# Redesigning a nanobody against a cyanobacterial synthase

The target, annotated as an isopropylmalate/homocitrate/citramalate synthase from Cyanophyceae and possibly just one domain of it: MTSKDEFFNPRASYHGEPTLGNIIFNANLQEFANRVSLICALETGGQLSAQEAYREIRGLWKKLKESKENLLDSPPTPES

The starting binder, a 123-residue nanobody: QVQLVESGGGLVQAGGSLRLSCAASGATISSLNTTWFRQAPGKEREFVAAVRSLGGTTTYLPSVKGRFTISRDNAKNTVYLQMSSLKPEDTAVYYCGGSRDFVIGLEKDIDYWGQGTQVTVSS

Modelled complex:
Amino acid sequence: MTSKDEFFNPRASYHGEPTLGNIIFNANLQEFANRVSLICALETGGQLSAQEAYREIRGLWKKLKESKENLLDSPPTPES
Amino acid sequence: QVQLVESGGGLVQAGGSLRLSCAASGATISSLNTTWFRQAPGKEREFVAAVRSLGGTTTYLPSVKGRFTISRDNAKNTVYLQMSSLKPEDTAVYYCGGSRDFVIGLEKDIDYWGQGTQVTVSS
């Protein structure tokens, strides 16, 4: 059985372009995936309805979209 | 009401180490994403490191990765920033910020701020 840490903290190092914005967005993207997996588990286990699970994921998507706008579209100033 | 209080700053020579603490009250620290920012004179606040509420994963500014370690002690309701191999460029006021949403990265993502602790690294 996968531990909670392994389930919520996938073992993937970020290998893309190492700007601060990309690194942070990757962290937010991984957390989005972790939270979607949790919502799926709760819905499967009967603690959320399908409608509630959908609504929760839609809310996470809206926050991820804001993160993309802030970190990728208008990236933080890189270190000089 | 949620409060974050930083401590552990001070004067240290280059190559030295410090451990900063961010103690939480009014909330369980494990319910927050905790982020350290720093601000040098004349500069904007800069992301340094974060530890997430869910799963405890960590993210670091590239220039500090390998030198700084963020960690969380749930029993003490405190997040730490262990800083080693300190350089004069690390001189700044270090701020602890807490967020309830899953996104991290910028000042605007932070719901609760500490008042800061000064770190000065002499050459």

The site is mostly helical. The target's Leu20, Ile23 and Ile24 meet the binder's framework, while target Ala27, Asn28 and Glu31 face CDR2. From CDR3, binder Phe102 sits among target Glu31, Phe32, Arg35, Leu60, Lys63 and Leu64, and the rest of that loop reaches toward target Asn70 and Leu71. Numbering runs sequentially along each chain, without an antibody scheme.

Every structure here is computed, and every outcome comes from comparing predicted interfaces, with nothing measured. Each step alters the working design, meaning the best one so far.

## Step 1: G55D, T59G, G105E and K108R

With G55D, T59G, G105E and K108R together, predicted affinity worsens sharply. Beforehand, binder Thr59 rests on target Ala27, binder Lys108 hydrogen-bonds to target Asn70, and the two glycines graze target Asn9 and Ile24. The variant cannot be placed reliably on the target, so its contacts are unknown. Charged side chains may fit poorly where the glycines were, but no single substitution can be blamed, and the set is dropped.

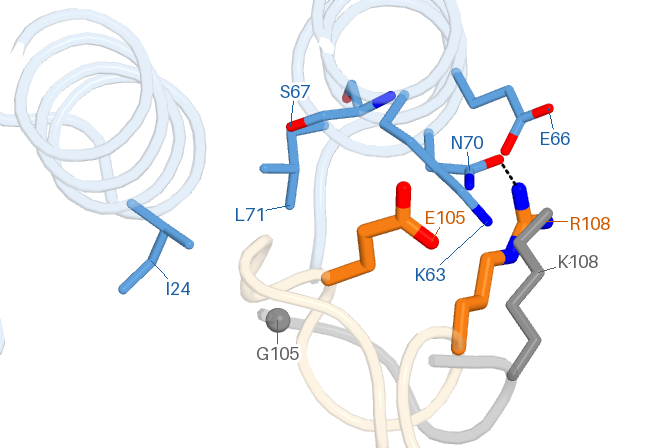
G105E and K108R with target Ile24, Asn70 and Leu71, showing old side chains in gray, new ones in orange and target residues in blue. These views use one predicted model apiece and draw its polar contacts as dashes; a bond that most other predictions lack is treated as absent in the text.

## Step 2: V103I

V103I leaves modelled binding steady. Isoleucine adds a carbon to this CDR3 side chain but lies against the same target residues as valine: Asn28, Lys63 and Ser67. There seems to be room for the extra bulk and little reward, so valine stays.

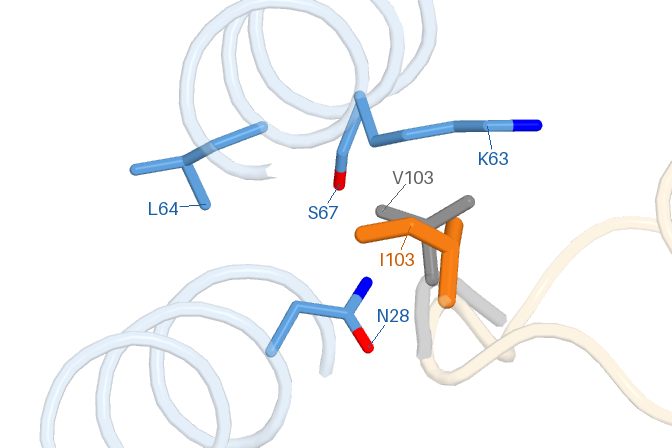
V103I beside target Asn28, Lys63, Leu64 and Ser67.

## Step 3: D101N

Here D101N keeps predicted binding about where it was. Binder Asp101, in CDR3, both leans on target Lys63 and forms a salt bridge with it. Asparagine, similar in shape but neutral, keeps only the packing, which suggests the charge pair adds little. The working design retains aspartate.

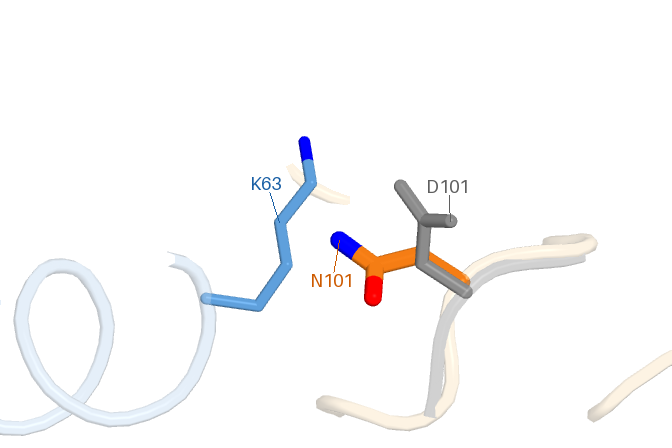
D101N beside target Lys63.

## Step 4: R52Q

The prediction places R52Q above the working design. In CDR2, Arg52 hydrogen-bonds to target Asn28 and the backbone of Ala27, and packs against Glu31. The shorter, neutral glutamine keeps the Asn28 bond and lies against both Ala27 and Glu31.

Nearby, binder Ser53 gains a hydrogen bond to target Arg35, and the backbone of binder Leu54 gains one to target Glu31. Binder Arg38 also pairs with target Glu79, though binder Lys108 loses its hold on target Asn70. Glutamine may let CDR2 settle more comfortably against the helix. R52Q is carried forward.

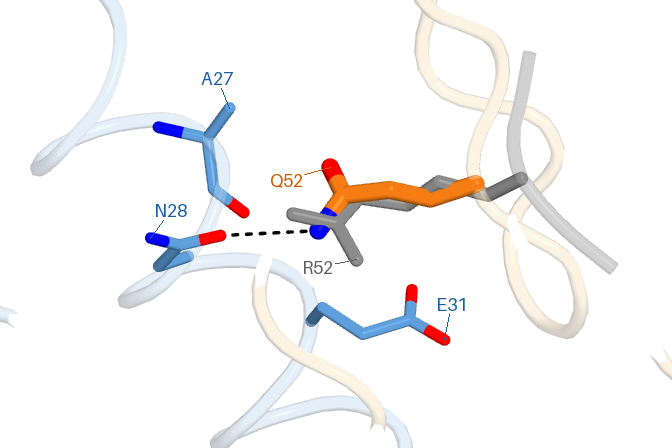
R52Q with target Ala27, Asn28 and Glu31.

## Step 5: I104S

If the binder takes on I104S, the complex is expected to form less readily. The backbone at this CDR3 position hydrogen-bonds to target Asn28 with either residue, but small, polar serine gives up isoleucine's packing on target Ile24. New hydrogen bonds from CDR2 do not make up for the losses, which include framework contacts with target Glu79. Covering the hydrophobic Ile24 probably matters, and isoleucine stays.

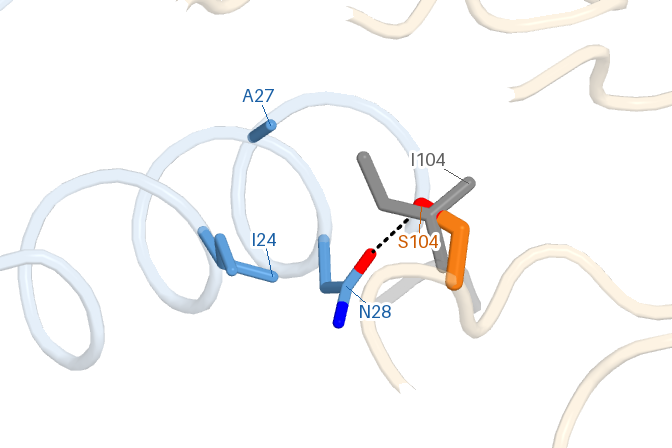
I104S with target Ile24, Ala27 and Asn28.

## Step 6: L54F, T59S, G105V and K108N

Predicted affinity after L54F, T59S, G105V and K108N turns out lower. Binder Phe54 still lies on target Arg35 and Leu38, but lacks leucine's contact with Asn34 and its backbone bond to Glu31. Binder Ser59 only brushes the target, where threonine packed on Ile24 and Ala27. Binder Val105 and Asn108 find no lasting partners. The cost cannot be divided among the four, and none is kept.

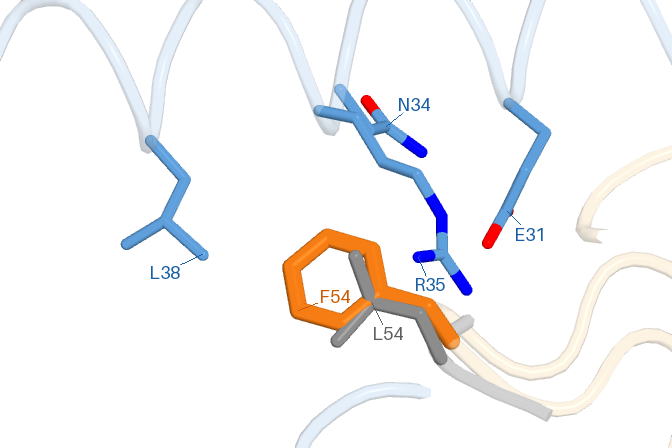
L54F with target Glu31, Asn34, Arg35 and Leu38.

## Step 7: S53A

With S53A, computed affinity is maintained. Removing the hydroxyl from this CDR2 residue breaks its hydrogen bond to target Arg35, and alanine makes no consistent contact. The bond appears dispensable, perhaps because water can satisfy the arginine equally well. Serine remains.

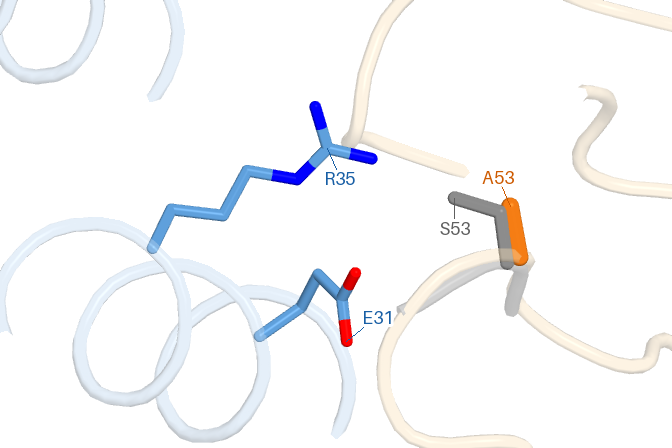
S53A beside target Glu31 and Arg35.

## Step 8: G55R

G55R improves modelled binding over the working design. Binder Gly55, in CDR2, offers only a backbone hydrogen bond to target Glu31. Arginine trades this for packing and a hydrogen bond with target Asn34, a job that suits its long chain and polar tip.

The loop also engages target Arg11, through packing by binder Thr57 and a backbone bond from binder Thr58. Some contacts go, including the salt bridge from binder Arg38 to target Glu79, but the broader CDR2 footprint plausibly outweighs them. G55R joins the working design.

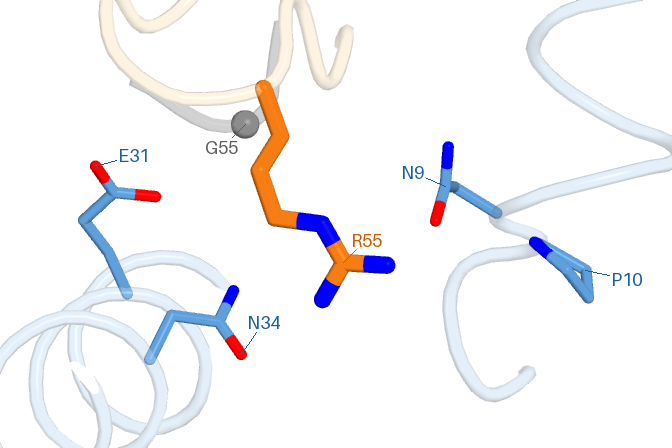
G55R with target Asn9, Pro10, Glu31 and Asn34.

## Step 9: T57E

Here T57E holds predicted binding steady. Like threonine, glutamate at this CDR2 position packs on target Arg11. It adds a hydrogen bond to that residue's backbone, though no salt bridge, while binder Gln52 loses its bond to target Asn28. The changes may cancel, and threonine is retained.

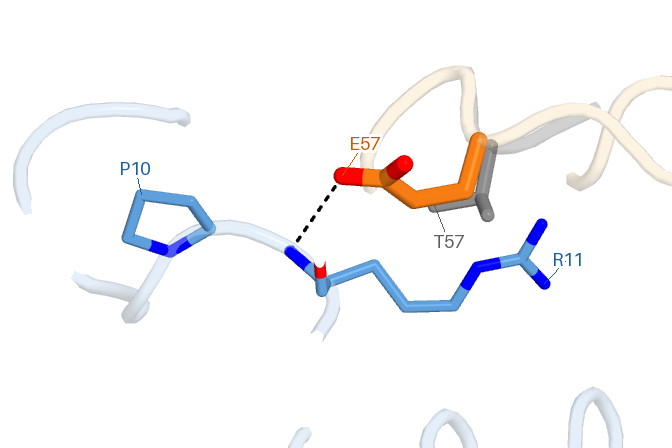
T57E beside target Pro10 and Arg11.

## Step 10: Q52T

The prediction puts Q52T far below the working design. Binder Gln52 reaches target Asn28 and packs on Glu31, whereas the short, branched threonine only grazes Glu31. The rest of CDR2 loosens too: binder Leu54 leaves target Asn34, and binder Thr57 and Thr58 leave target Arg11. Since step 9 loses the Asn28 bond without penalty, the likelier cause is this wider unseating of the loop. Glutamine stays.

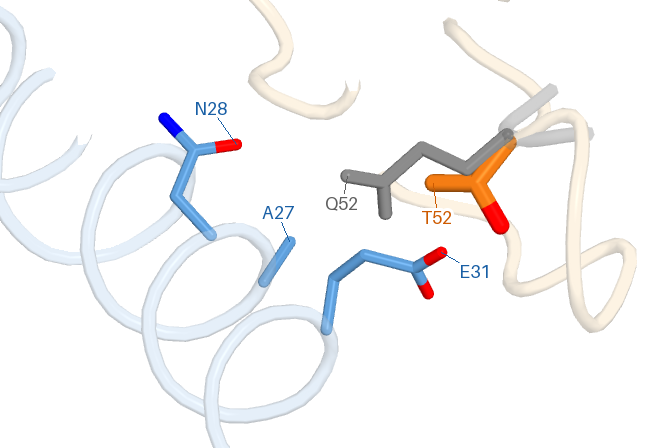
Q52T with target Ala27, Asn28 and Glu31.

## Step 11: L54K

Given L54K, the complex is expected to form about as readily. Binder Leu54 lies across target Glu31, Asn34 and Arg35, while lysine makes only glancing contact and no salt bridge to Glu31. Binder Gln52 and Ser53 lose contacts as well, and the framework gains some with target Glu79. Close packing at position 54 looks optional, but leucine is kept.

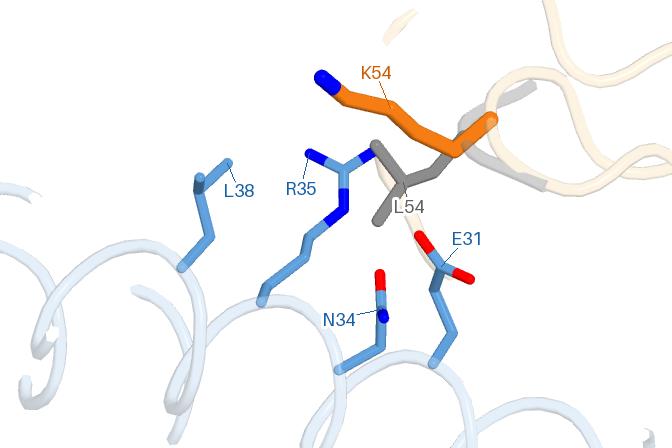
L54K with target Glu31, Asn34, Arg35 and Leu38.

## Step 12: S53R

Computed affinity following S53R is essentially unchanged. The binder swaps a hydrogen bond to target Arg35 for a positive charge close to it, and binder Gln52 loses touch with target Asn28 and Glu31. The contacts do not explain why this costs so little. Serine stays.

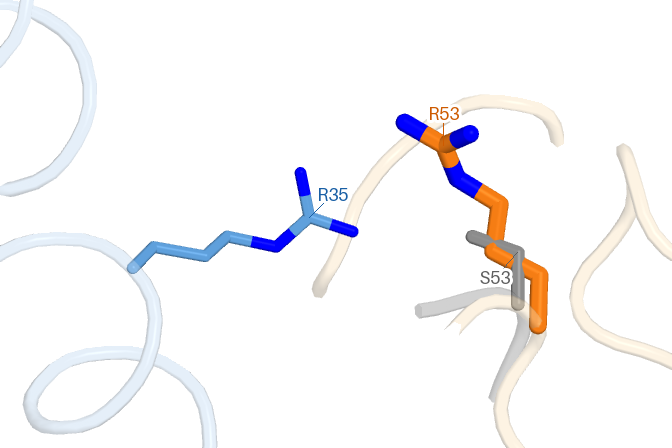
S53R beside target Arg35.

## Step 13: L54V

With L54V, predicted affinity is maintained. The shorter valine only skims target Glu31, Asn34 and Arg35, and binder Gln52 and Ser53 shed the same contacts as in step 11. This again suggests a forgiving position, and the working design keeps leucine.

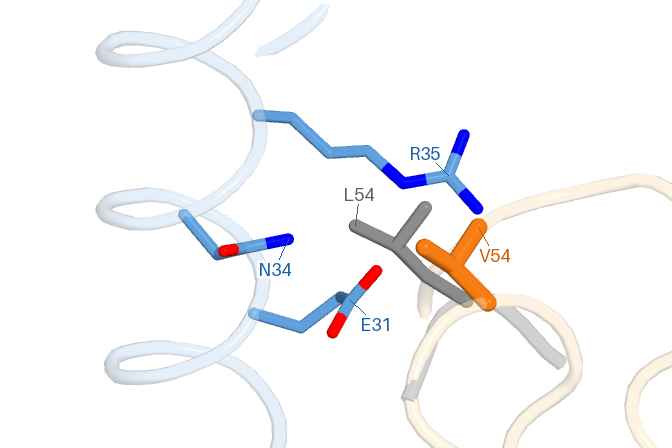
L54V with target Glu31, Asn34 and Arg35.

## Step 14: F102Y

F102Y lifts modelled binding above the working design. Tyrosine preserves the CDR3 ring's packing against target Glu31, Phe32, Arg35, Leu60 and Lys63. It also makes new hydrogen bonds to the backbone of target Leu60 and Leu64, the latter replacing a packing contact.

A hydroxyl in a snug pocket generally needs a partner to repay the loss of water, and the target's backbone seems to provide that. The gain comes even though binder Gln52 loses its bond to target Asn28. F102Y is carried forward.

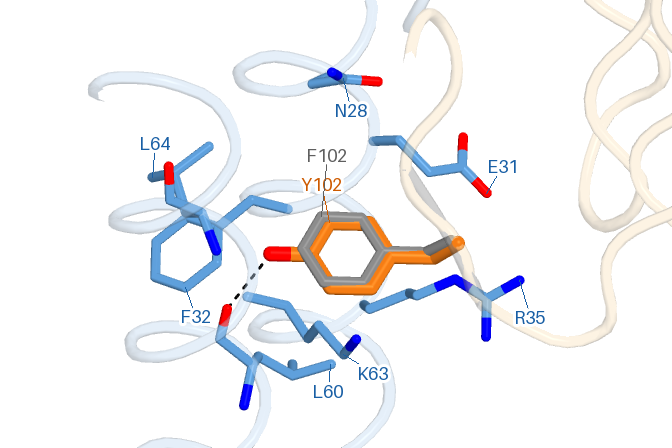
F102Y among target Glu31, Phe32, Arg35, Leu60, Lys63 and Leu64.

## Step 15: V103I

Here V103I, now next to binder Tyr102, keeps predicted binding steady. Valine touches target Asn28 and Lys63 in this design, and isoleucine extends the contact to Ser67. That small addition apparently counts for little, so valine remains.

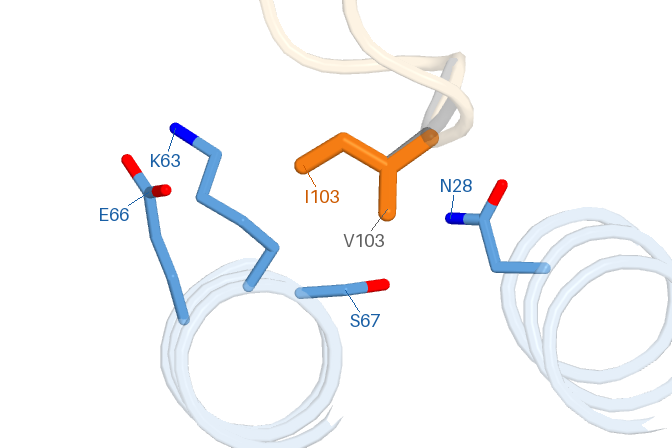
V103I with target Asn28, Lys63, Glu66 and Ser67.

## Step 16: D101G

The prediction places D101G below the working design. Glycine gives up both the salt bridge and the packing with target Lys63, leaving a faint touch on target Arg35. Because asparagine is tolerated in step 3, the lost packing or a floppier CDR3 is a likelier cause than the lost charge. The substitution is set aside.

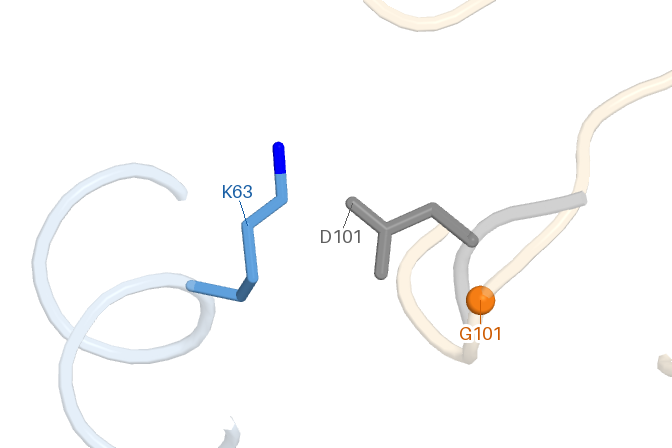
D101G beside target Lys63.

## Step 17: T57S

If the binder carries T57S, the complex is expected to form just as readily. Serine lacks threonine's methyl group but still rests on target Arg11. Together with step 9, this suggests that position 57 accepts a range of polar side chains. Threonine stays.

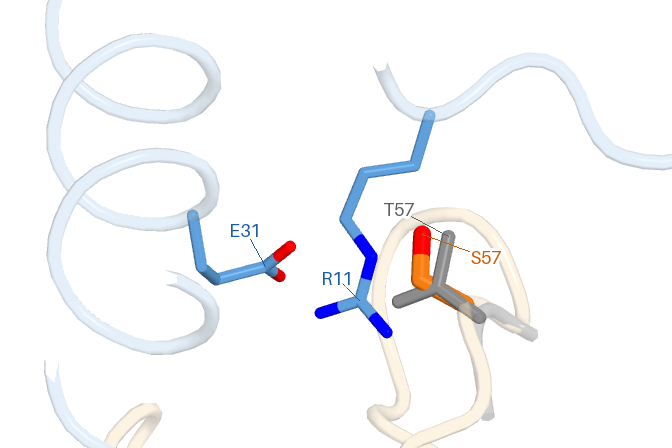
T57S beside target Arg11 and Glu31.

## Step 18: T59Y

Predicted affinity after T59Y turns out lower. Binder Thr59, in CDR2, now hydrogen-bonds to target Arg11 as well as packing on Ala27, and tyrosine keeps only the packing. Binder Ser53 and Leu54 also lose contact with target Arg35, and binder Arg55 stops packing on target Asn34. The large ring may push the loop out of place, and threonine is retained.

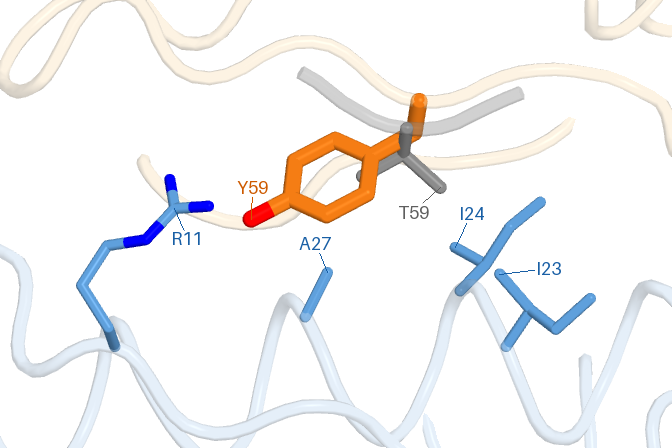
T59Y with target Arg11, Ile23, Ile24 and Ala27.

## Step 19: N33T, T57S, D101G and V103I

With N33T, T57S, D101G and V103I together, predicted affinity improves. Binder position 33, in CDR1, has no lasting target contact before or after. Binder Ser57 touches target Arg11 more lightly than threonine did, binder Gly101 lets go of target Lys63, and binder Ile103 reaches target Ser67.

Elsewhere, binder Gln52 regains its hydrogen bond to target Asn28, and new ones link the backbone of binder Ser53 to target Arg35 and binder Asp109 to target Asn70. Binder Tyr102 loses its packing on target Lys63 and its bond to Leu64.

Individually, T57S and V103I are neutral and D101G is unfavorable, while N33T is never tried alone. The gain could come from Thr33 indirectly or from the combination, and the contacts cannot say which. All four are kept.

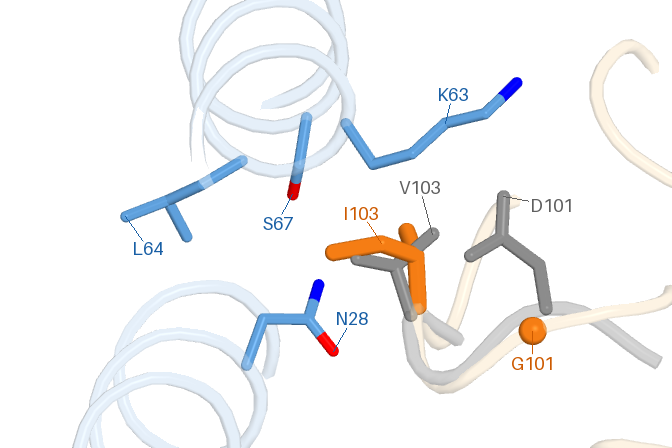
V103I and D101G with target Asn28, Lys63, Leu64 and Ser67.

## The resulting design

Step 19 gives the best design overall, with a confidently modelled interface and far better predicted binding than the start. It carries N33T, R52Q, G55R, T57S, D101G, F102Y and V103I.

Its sequence: QVQLVESGGGLVQAGGSLRLSCAASGATISSLTTTWFRQAPGKEREFVAAVQSLRGSTTYLPSVKGRFTISRDNAKNTVYLQMSSLKPEDTAVYYCGGSRGYIIGLEKDIDYWGQGTQVTVSS

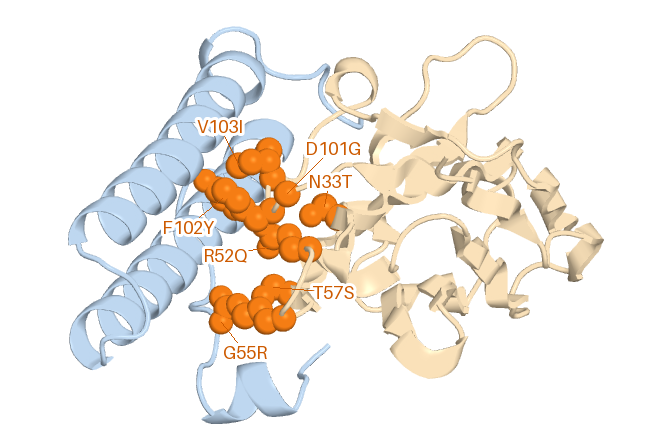
The whole final complex, with the target in pale blue, the binder in pale orange and side chains that differ from the start as orange spheres.

## What this target wants from a binder

In CDR3, the predictions favor tyrosine at binder position 102, with its ring among target Glu31, Phe32, Arg35 and Leu60 and its hydroxyl able to reach the backbone. They also favor a hydrophobic side chain at binder position 104, where isoleucine covers target Ile24. The framework's Phe47, Leu61 and Pro62 cover target Leu20, Ile23 and Ile24, although these binder positions are never varied.

In CDR2, they favor long, polar residues at binder positions 52 and 55. Gln52 reaches target Asn28 and Glu31, while Arg55 ends up packing on target Asn34, pairing with Glu31 and bonding to the backbone of Asn9. A compact threonine at binder position 59 serves both target Arg11 and Ala27. Binder positions 53, 54, 57 and 103 tolerate every single substitution tried.

The predictions argue against threonine at binder position 52, tyrosine at 59 and serine at 104. Glycine at 101 depends on context, costing predicted affinity alone yet belonging to the best combination. An individual salt bridge or hydrogen bond can often be spared, so the predictions favor keeping both loops well seated over preserving every polar contact.